The target was a FAS1-like dehydratase domain-containing protein from Sphingomonadales.

Target sequence: MNGVPADVLALIGQPQFAQVSDGMVEAGAIRLFAAAVQDATPAYWADDPAQVVAPPALLSAWNRPVTWNPDGNIGTTGLALHHLIKDKLGLPRAIVTEMESEIAAPIRPGMKVRSEQILVELGEPSTTRLGDGRYWTIRVEYRDHADGVLLGAETLRLFGYGEVGLA

Starting minibinder: DFKRQISKIVLTDEQIELIDKIKKGDGPELVEDVTFTLKTNNKEVEVSLKQLLQSSDQFSKLLLAS

Modelled complex:
Amino acid sequence: MNGVPADVLALIGQPQFAQVSDGMVEAGAIRLFAAAVQDATPAYWADDPAQVVAPPALLSAWNRPVTWNPDGNIGTTGLALHHLIKDKLGLPRAIVTEMESEIAAPIRPGMKVRSEQILVELGEPSTTRLGDGRYWTIRVEYRDHADGVLLGAETLRLFGYGEVGLA
Amino acid sequence: DFKRQISKIVLTDEQIELIDKIKKGDGPELVEDVTFTLKTNNKEVEVSLKQLLQSSDQFSKLLLAS
């Protein structure tokens, strides 16, 4: 990978920024979401919490840190690895160009979710309508904190650009 | 047994340029004109950029964050 700092290349495939959710998956939150999008899927509405399964759209929500709390701000939200890559490559702008999500196991009320972020791929220099830059791909894996079982993953492809001095 | 569920969004060049303009502050009203096709195992669903921004989810913040 030409021109890439060695410490960025060393990140490829290495889980970073492990985080355990502050709270748990909640049936009430699932019902509120299902109502908001008018989704009648029976598993979202079950009276017995043991029968409730969270919708795919909420995968990242269970592990999202609050933006404020009485003790002060929680740091960088969500994708600390993304910001690290931007800084190391000197590419101050970035935009998501693709996102894929997968639910690999049922997500149920009472679970605490652990996440880790992985740099999967770093592209060669390329040019798009946004200018010169690079693509990179980040995978965020979400696991049941209790047993380590993979619950799902989000994979984001981003294009970083706007390098200072490339006018 | 549980079946894996996969969904994907791929932005077109036009959508990417529009989002870039919005992030630079050049056209906040344009959020109503952008839609995406979310492809799932079972169906395709159209979602709007306005809906994503209002959700305040991690994807929306990353999509429009610097």
């Amino acid at each position: 990978m030409n021109g890439v700092p060695a410490d960025v290349l060393a990140l490829i495939g290495q889980p970073q920024f492990a985080q355990v959710s502050d709270g748990m998956v909640e049936a009430g939150a699932i019902r509120l979401f299902a109502a908001a999008v008018q989704d009648a899927t029976p598993a979202y509405w079950a009276d017995d919490p043991a029968q409730v399964v969270a919708p795919p759209a909420l995968l990242s929500a269970w592990n999202r840190p609050v933006t404020w709390n009485p003790d002060g701000n929680i740091g960088t939200t969500g994708l600390a690895l993304h910001h690290l890559i931007k800084d190391k490559l000197g590419l101050p702008r970035a935009i998501v160009t693709e996102m894929e999500s997968e639910i690999a196991a049922p997500i149920r009320p009472g679970m605490k979710v652990r996440s880790e972020q992985i740099l999967v791929e770093l592209g060669e220099p390329s040019t798009t309508r946004l200018g010169d830059g690079r693509y990179w791909t980040i995978r965020v894996e979400y696991r049941d904190h209790a047993d380590g079982v993979l619950l799902g993953a989000e994979t984001l492809r981003l294009f970083g650009y706007g390098e200072v001095g490339l006018a | 047994d549980f079946k894996r569920q996969i969904s994907k969004i791929v932005l077109t060049d036009e959508q990417i340029e529009l989002i870039d303009k919005i992030k630079k502050g050049d056209g906040p009203e344009l959020v109503e004109d952008v839609t995406f096709t979310l492809k799932t195992n079972n169906k395709e669903v159209e979602v709007s950029l306005k809906q994503l921004l209002q959700s305040s989810d991690q994807f929306s913040k990353l999509l429009l964050a610097s």

Every structure here was computed rather than measured, as was every gain, loss or unchanged result.

## Mutant 1: L52V

The substitution L52V shortened a leucine in the binder's third helix that had no persistent contact with the target. Predicted binding was essentially unchanged, and the starting design remained the incumbent. Valine found no lasting partner either, which probably explains the indifference. Elsewhere, binder K61 came near the similarly charged target R64.

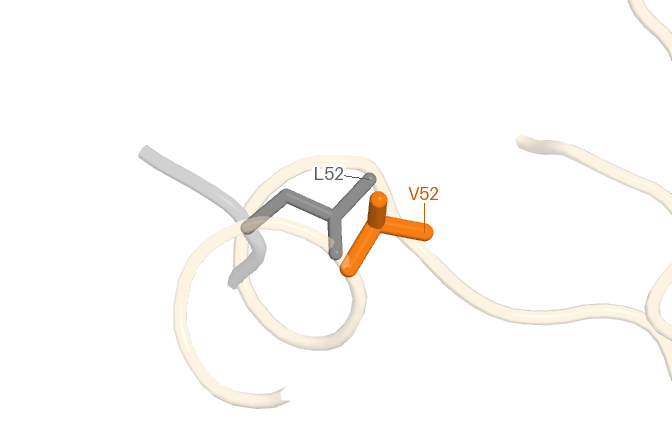
L52V, with the old binder overlaid on the new pose, the old side chain gray and the new one orange; target residues, blue in close-ups, are too distant to appear. Dashes in these pictures mark polar contacts in a single prediction; the text counts only contacts that most of the models share.

## Mutant 2: I9T

In the binder's first strand, I9 shared a backbone hydrogen bond with target M99. I9T gave a poorer predicted binder and was dropped. The mutant could not be placed reliably on the target. Threonine keeps both the backbone groups and the branched shape of isoleucine, so the loss of hydrophobic character is the likelier cause.

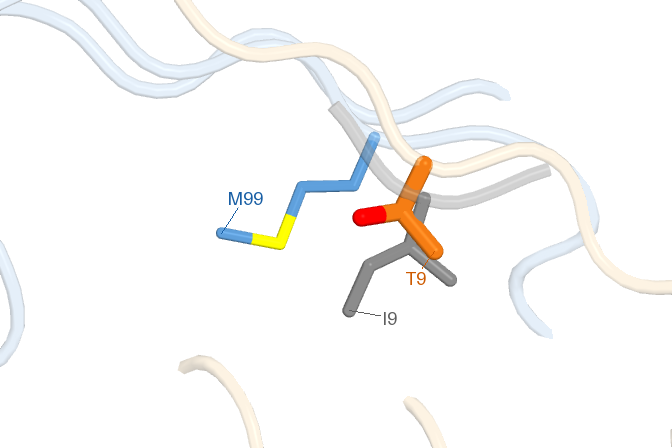
I9T beside target M99.

## Mutant 3: L11S

L11S altered the loop after that strand, where leucine lay against target T97 and hydrogen-bonded to it, backbone to backbone. The modelled interface deteriorated, so leucine stayed. No dependable binding geometry emerged. A small polar serine would cover much less of the target and might leave the backbone pairing exposed to water.

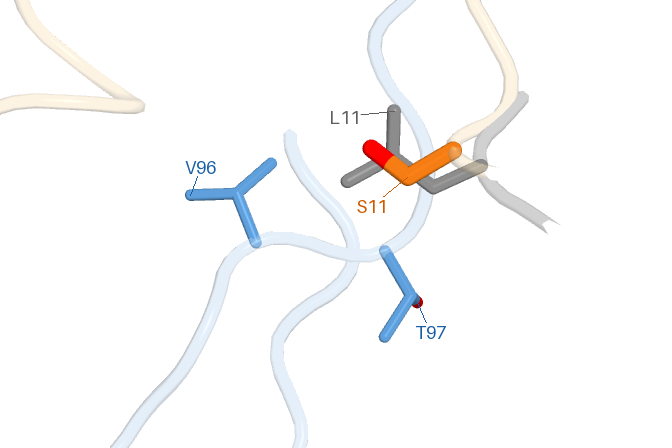
L11S with target V96 and T97.

## Mutant 4: S56N

Binder S56, a loop residue that only grazed target R64, became asparagine. The predicted effect was neutral, and the incumbent stood. N56 rested against the arginine and made a backbone hydrogen bond to it, as did binder D57. Binder K61 also approached that arginine, however, and their repulsion may have offset the new contacts.

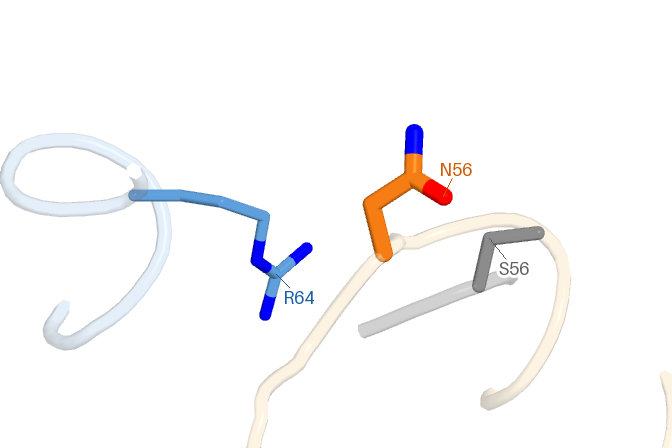
S56N next to target R64.

## Mutant 5: L62I

L62I changed the branching of a leucine in the binder's fourth helix that touched target V96. The modelled interface neither improved nor deteriorated, and the substitution was not kept. Isoleucine met the same valine, suggesting that this hydrophobic contact accepts either shape.

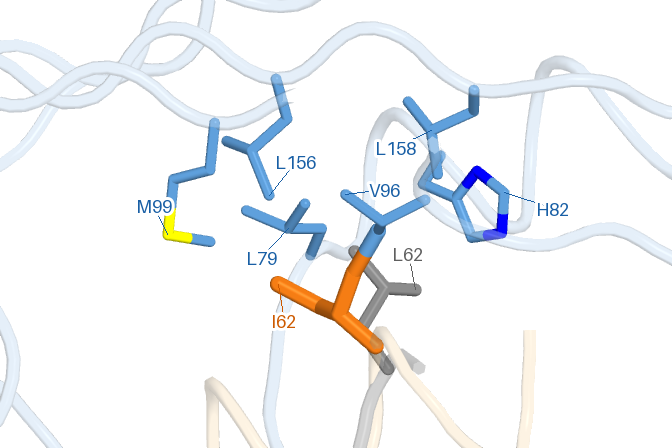
L62I among target L79, H82, V96, M99, L156 and L158.

## Mutant 6: D20K

D20K reversed a charge in the binder's first helix, where aspartate contacted target L130 and hydrogen-bonded to target Y161. It was predicted to destabilize the complex and was discarded. The mutant's position was too uncertain to assign contacts. Lysine cannot accept a hydrogen bond from a tyrosine hydroxyl as a carboxylate can, which is a plausible reason.

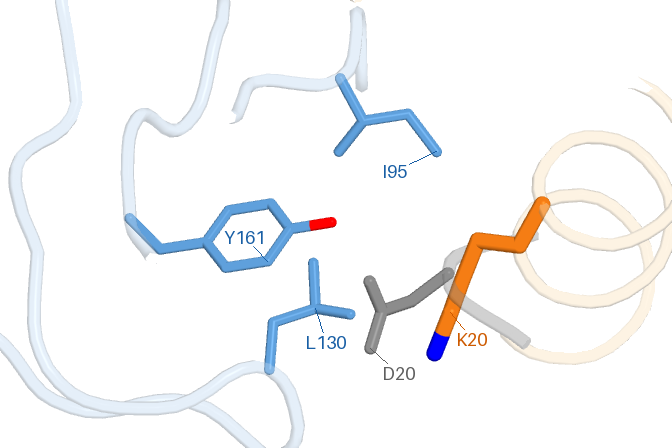
D20K with target I95, L130 and Y161.

## Mutant 7: D57K

Binder D57 sat in a loop, in marginal contact with target R64. With D57K the binder was predicted to bind more weakly, and aspartate was retained. There was no trustworthy arrangement to inspect, but lysine near arginine could have turned an attraction into a repulsion, since charges interact even without close packing.

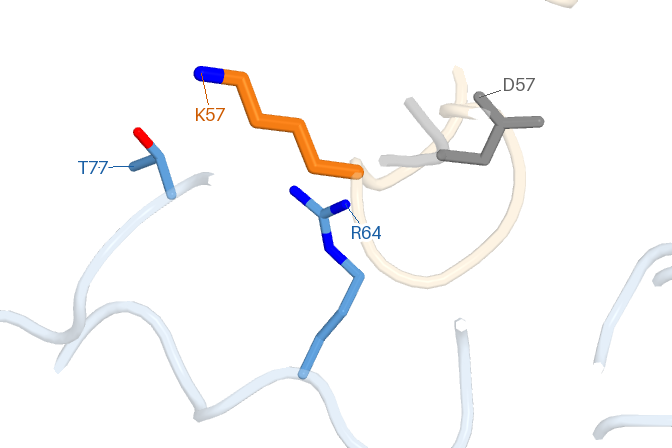
D57K near target R64 and T77.

## Mutant 8: E17P

E17P put proline into the binder's first helix, replacing a glutamate that lay along target R129 and formed a salt bridge with it. Predicted binding held about level, leaving the incumbent in place. Proline still touched the arginine, but the salt bridge went, as did binder D13's contact with that residue. This bridge was apparently dispensable, and proline may have been tolerated because it fell early in the helix.

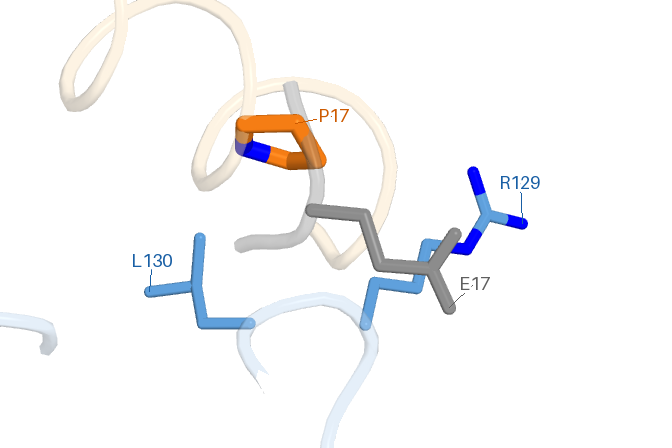
E17P beside target R129 and L130.

## Mutant 9: F2P

Near the binder's N-terminus, the loop residue F2 lay across target I103, A104, A105 and P106. F2P made a poorer predicted binder and was set aside. The model did not settle on a credible complex. Proline's compact ring probably cannot cover this nonpolar patch as a projecting phenyl ring does, and it also restricts the backbone.

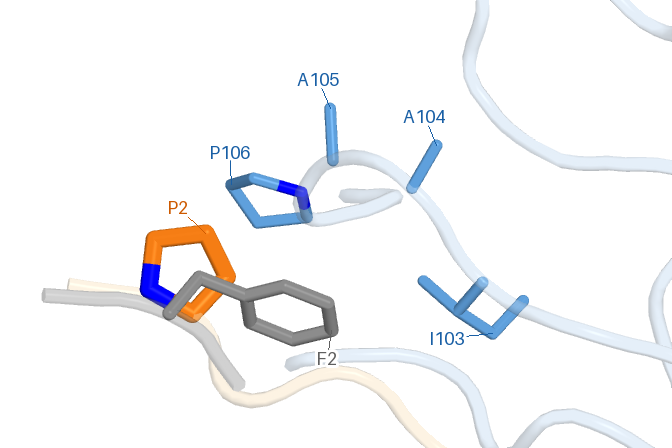
F2P with target I103, A104, A105 and P106.

## Mutant 10: Q58L

Q58L replaced a glutamine in the binder's fourth helix that brushed target S60 and E154. The predicted stability of the complex was much the same, so glutamine stayed. Leucine contacted target M99 instead. That is a reasonable hydrophobic pairing, but it seems only to have exchanged one modest interaction for another.

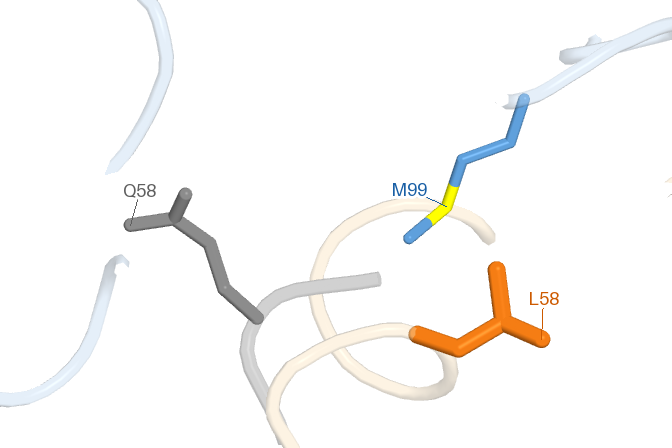
Q58L and target M99, with the old binder superimposed on the new pose.

## Mutant 11: K24E

Binder K24, in the first helix, leaned against target R93 although both are positive, and K24E reversed its charge. The modelled interface deteriorated, and the incumbent was unchanged. One might have expected a new salt bridge, but the mutant had no well-defined placement. The contacts do not explain this result.

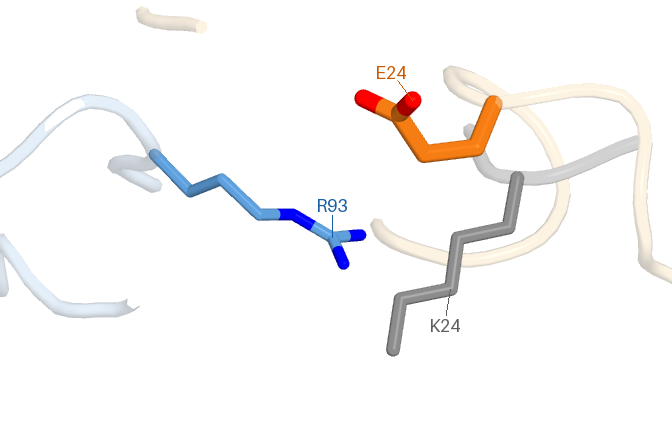
K24E next to target R93.

## Mutant 12: V31I

V31I added a carbon to a valine in the binder's second helix that made no consistent contact with the target. The mutant was a better predicted binder and became the incumbent, carrying I31 forward. Isoleucine did not engage the target either, so direct contacts cannot account for the gain. It may have improved packing within the binder.

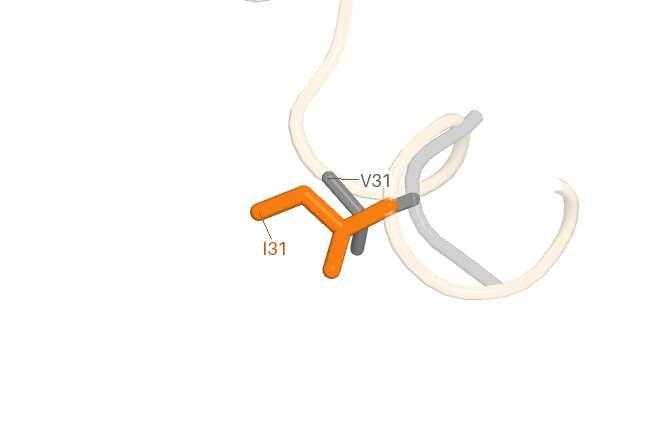
V31I, with no target residue near enough to be drawn.

## Mutant 13: L62M

In the new incumbent, binder L62 rested on target L79 and L156. L62M left predicted binding about where it was and was not adopted. Methionine kept those partners and also reached target H82, V96 and L158. The cost of ordering a more flexible side chain may have cancelled the broader contact; as with isoleucine, another hydrophobic residue of similar size served about equally.

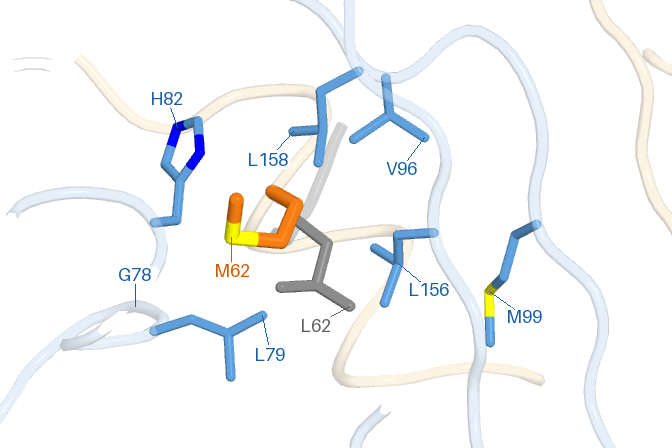
L62M among target G78, L79, H82, V96, M99, L156 and L158.

## Mutant 14: D13Q

D13Q removed a charge early in the binder's first helix, where the incumbent's aspartate touched target R129 and was salt-bridged to it. The mutant was predicted to bind more weakly and went no further. Its contacts could not be established. Losing the bridge is one possible cause, but aspartate also suits the beginning of a helix, which might explain why this acid mattered more than binder E17 had.

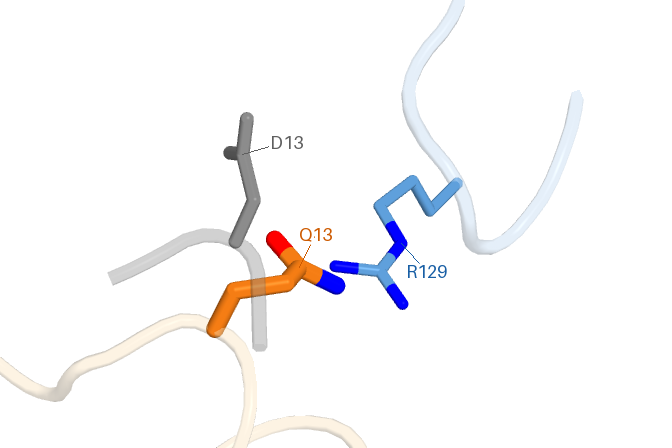
D13Q beside target R129.

## Mutant 15: S7A

S7A removed the hydroxyl from a serine in the binder's first strand whose backbone paired with target S101. The modelled interface improved greatly, and this mutant, carrying V31I as well, took over as incumbent.

Alanine preserved the backbone pairing and nestled against target P56 and A57. Nearby, binder I9 gained packing against target M99, and binder K8 moved its salt bridge from target E98 to E100. Farther off, binder S55 met target L32. A methyl group probably suits the nonpolar proline and alanine better than a hydroxyl that must shed water, letting the strand seat more snugly.

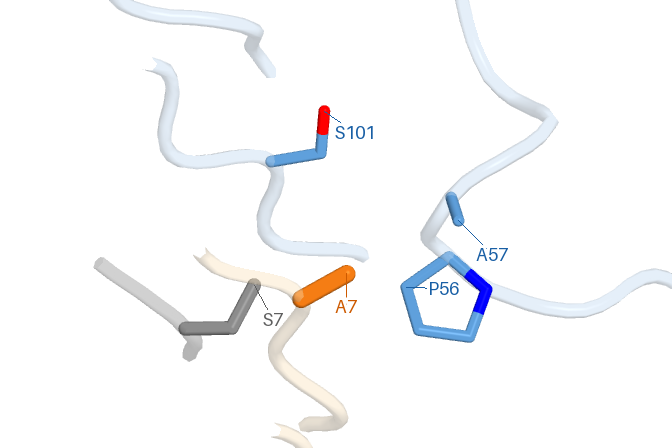
S7A with target P56, A57 and S101.

## Mutant 16: K61E

K61E reversed the charge of a lysine in the binder's fourth helix that had no regular partner on the target. It was predicted to destabilize the complex, so lysine remained.

E61 formed a salt bridge with target R64 and touched target L79, but also sat near the negative target E154. Binder S55, D57 and Q58 gained interactions with target F33, R64 and A57, respectively, while binder Q5, I9 and D13 lost packing against target I103, M99 and R129. Repulsion and loosening around the first strand may together have outweighed the gains.

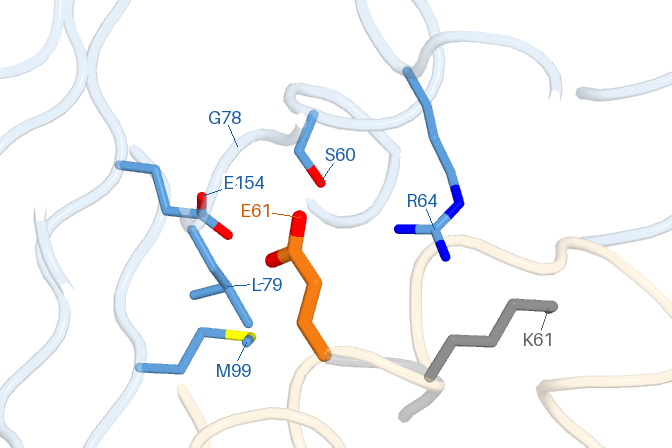
K61E among target S60, R64, G78, L79, M99 and E154.

## Mutant 17: K43V

Binder K43, in the third strand, made only glancing contact with target D39. K43V produced a far poorer predicted binder and was rejected. Valine sat against the aspartate and binder L38 reached target V37, but binder S56 lost its hydrogen bond and packing with target A29, and binder D57 left target F33. Replacing a complementary charge with a nonpolar group may have shifted this part of the binder at the expense of those loop contacts.

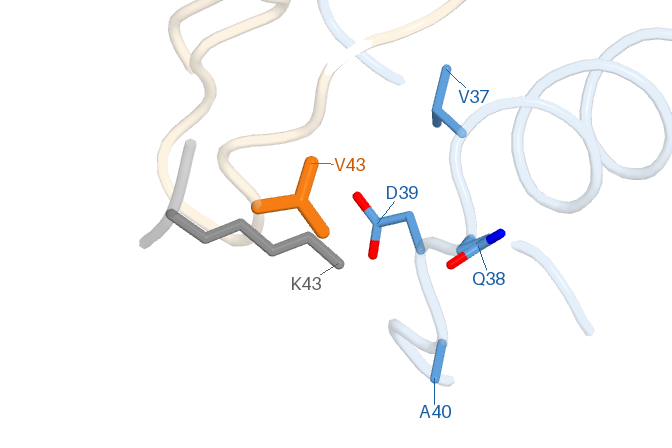
K43V near target V37, Q38, D39 and A40.

## Mutant 18: K8R

K8R kept the positive charge of a lysine in the binder's first strand that lay against target E100 in a salt bridge. The mutant was predicted to bind much more weakly, and the incumbent held. Arginine bridged to both target E98 and E100, and binder S55 picked up target F33. Yet binder S56 and D57 again lost their hold on target A29 and F33. The same losses accompanied K43V, which suggests, without proving, that the seating of this loop mattered more than an added salt bridge.

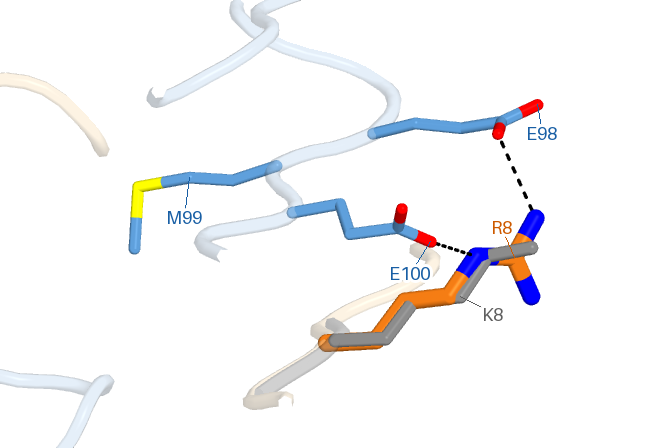
K8R with target E98, M99 and E100.

## Mutant 19: I16Y

I16Y placed an aromatic ring in the binder's first helix, where isoleucine fitted against target I95, T97 and L130. The modelled interface deteriorated, and isoleucine was kept. Tyrosine had the same neighbours, but binder Q5, S55 and L62 lost packing against target I103, L32 and V96, respectively. The larger ring may have acted as a wedge, preserving local contacts while disturbing distant ones.

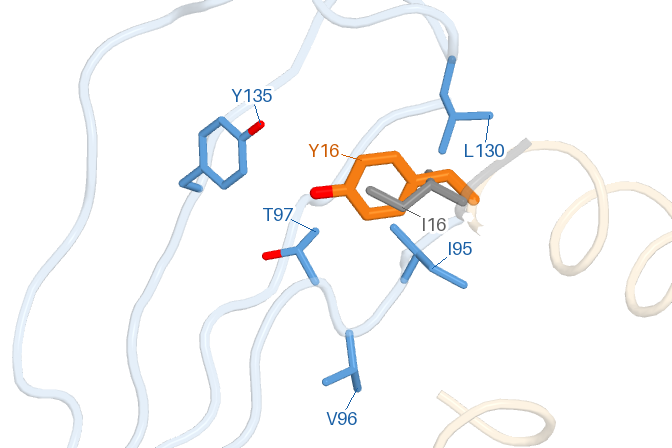
I16Y among target I95, V96, T97, L130 and Y135.

## The resulting design

The best design overall was S7A/V31I, predicted to bind far more tightly than the starting minibinder, with an interface modelled with confidence.

Final sequence: DFKRQIAKIVLTDEQIELIDKIKKGDGPELIEDVTFTLKTNNKEVEVSLKQLLQSSDQFSKLLLAS

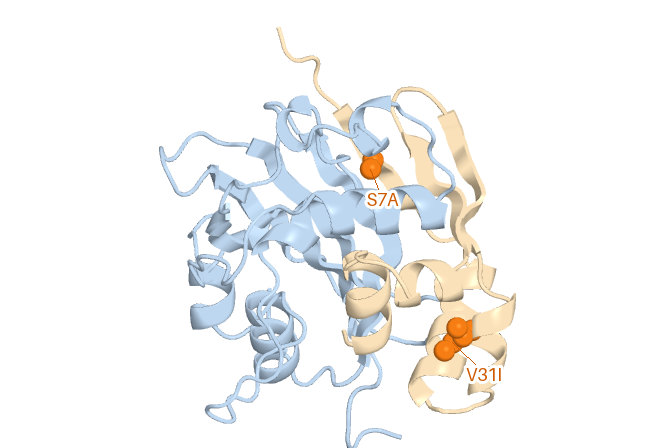
The whole final complex, with the target pale blue, the binder pale orange and the side chains changed by S7A/V31I as orange spheres.

## What this target wants from a binder

The predictions favor a binder strand that pairs with the target's backbone from T97 to I103, through binder positions 5, 7, 9 and 11. Side chains along this stretch matter too. The clearest gain came from alanine at binder position 7, facing target P56 and A57. The models also preferred the binder's aromatic F2, its hydrophobic I9 and L11, and lysine over arginine at position 8.

In the binder's first helix, they favor an aliphatic I16 against target I95, T97 and L130, with aspartates at 13 and 20 for target R129 and Y161. Binder position 17 was more permissive. Away from the interface, isoleucine was preferred to valine at binder position 31.

The rest of the final modelled interface came mainly from the binder's 55–57 loop, against target A29, L32 and F33, and its fourth helix, where F59, L62 and L63 gathered around target V96. Leucine, isoleucine and methionine were comparable at binder position 62.

The predictions argue against small polar residues at binder positions 9 and 11, proline at 2, tyrosine at 16, and removing or reversing the charges of binder D13, D20, K24, K43, D57 and K61. They also discourage judging a substitution by its nearest neighbours alone: new salt bridges did not improve predicted binding when packing was lost elsewhere.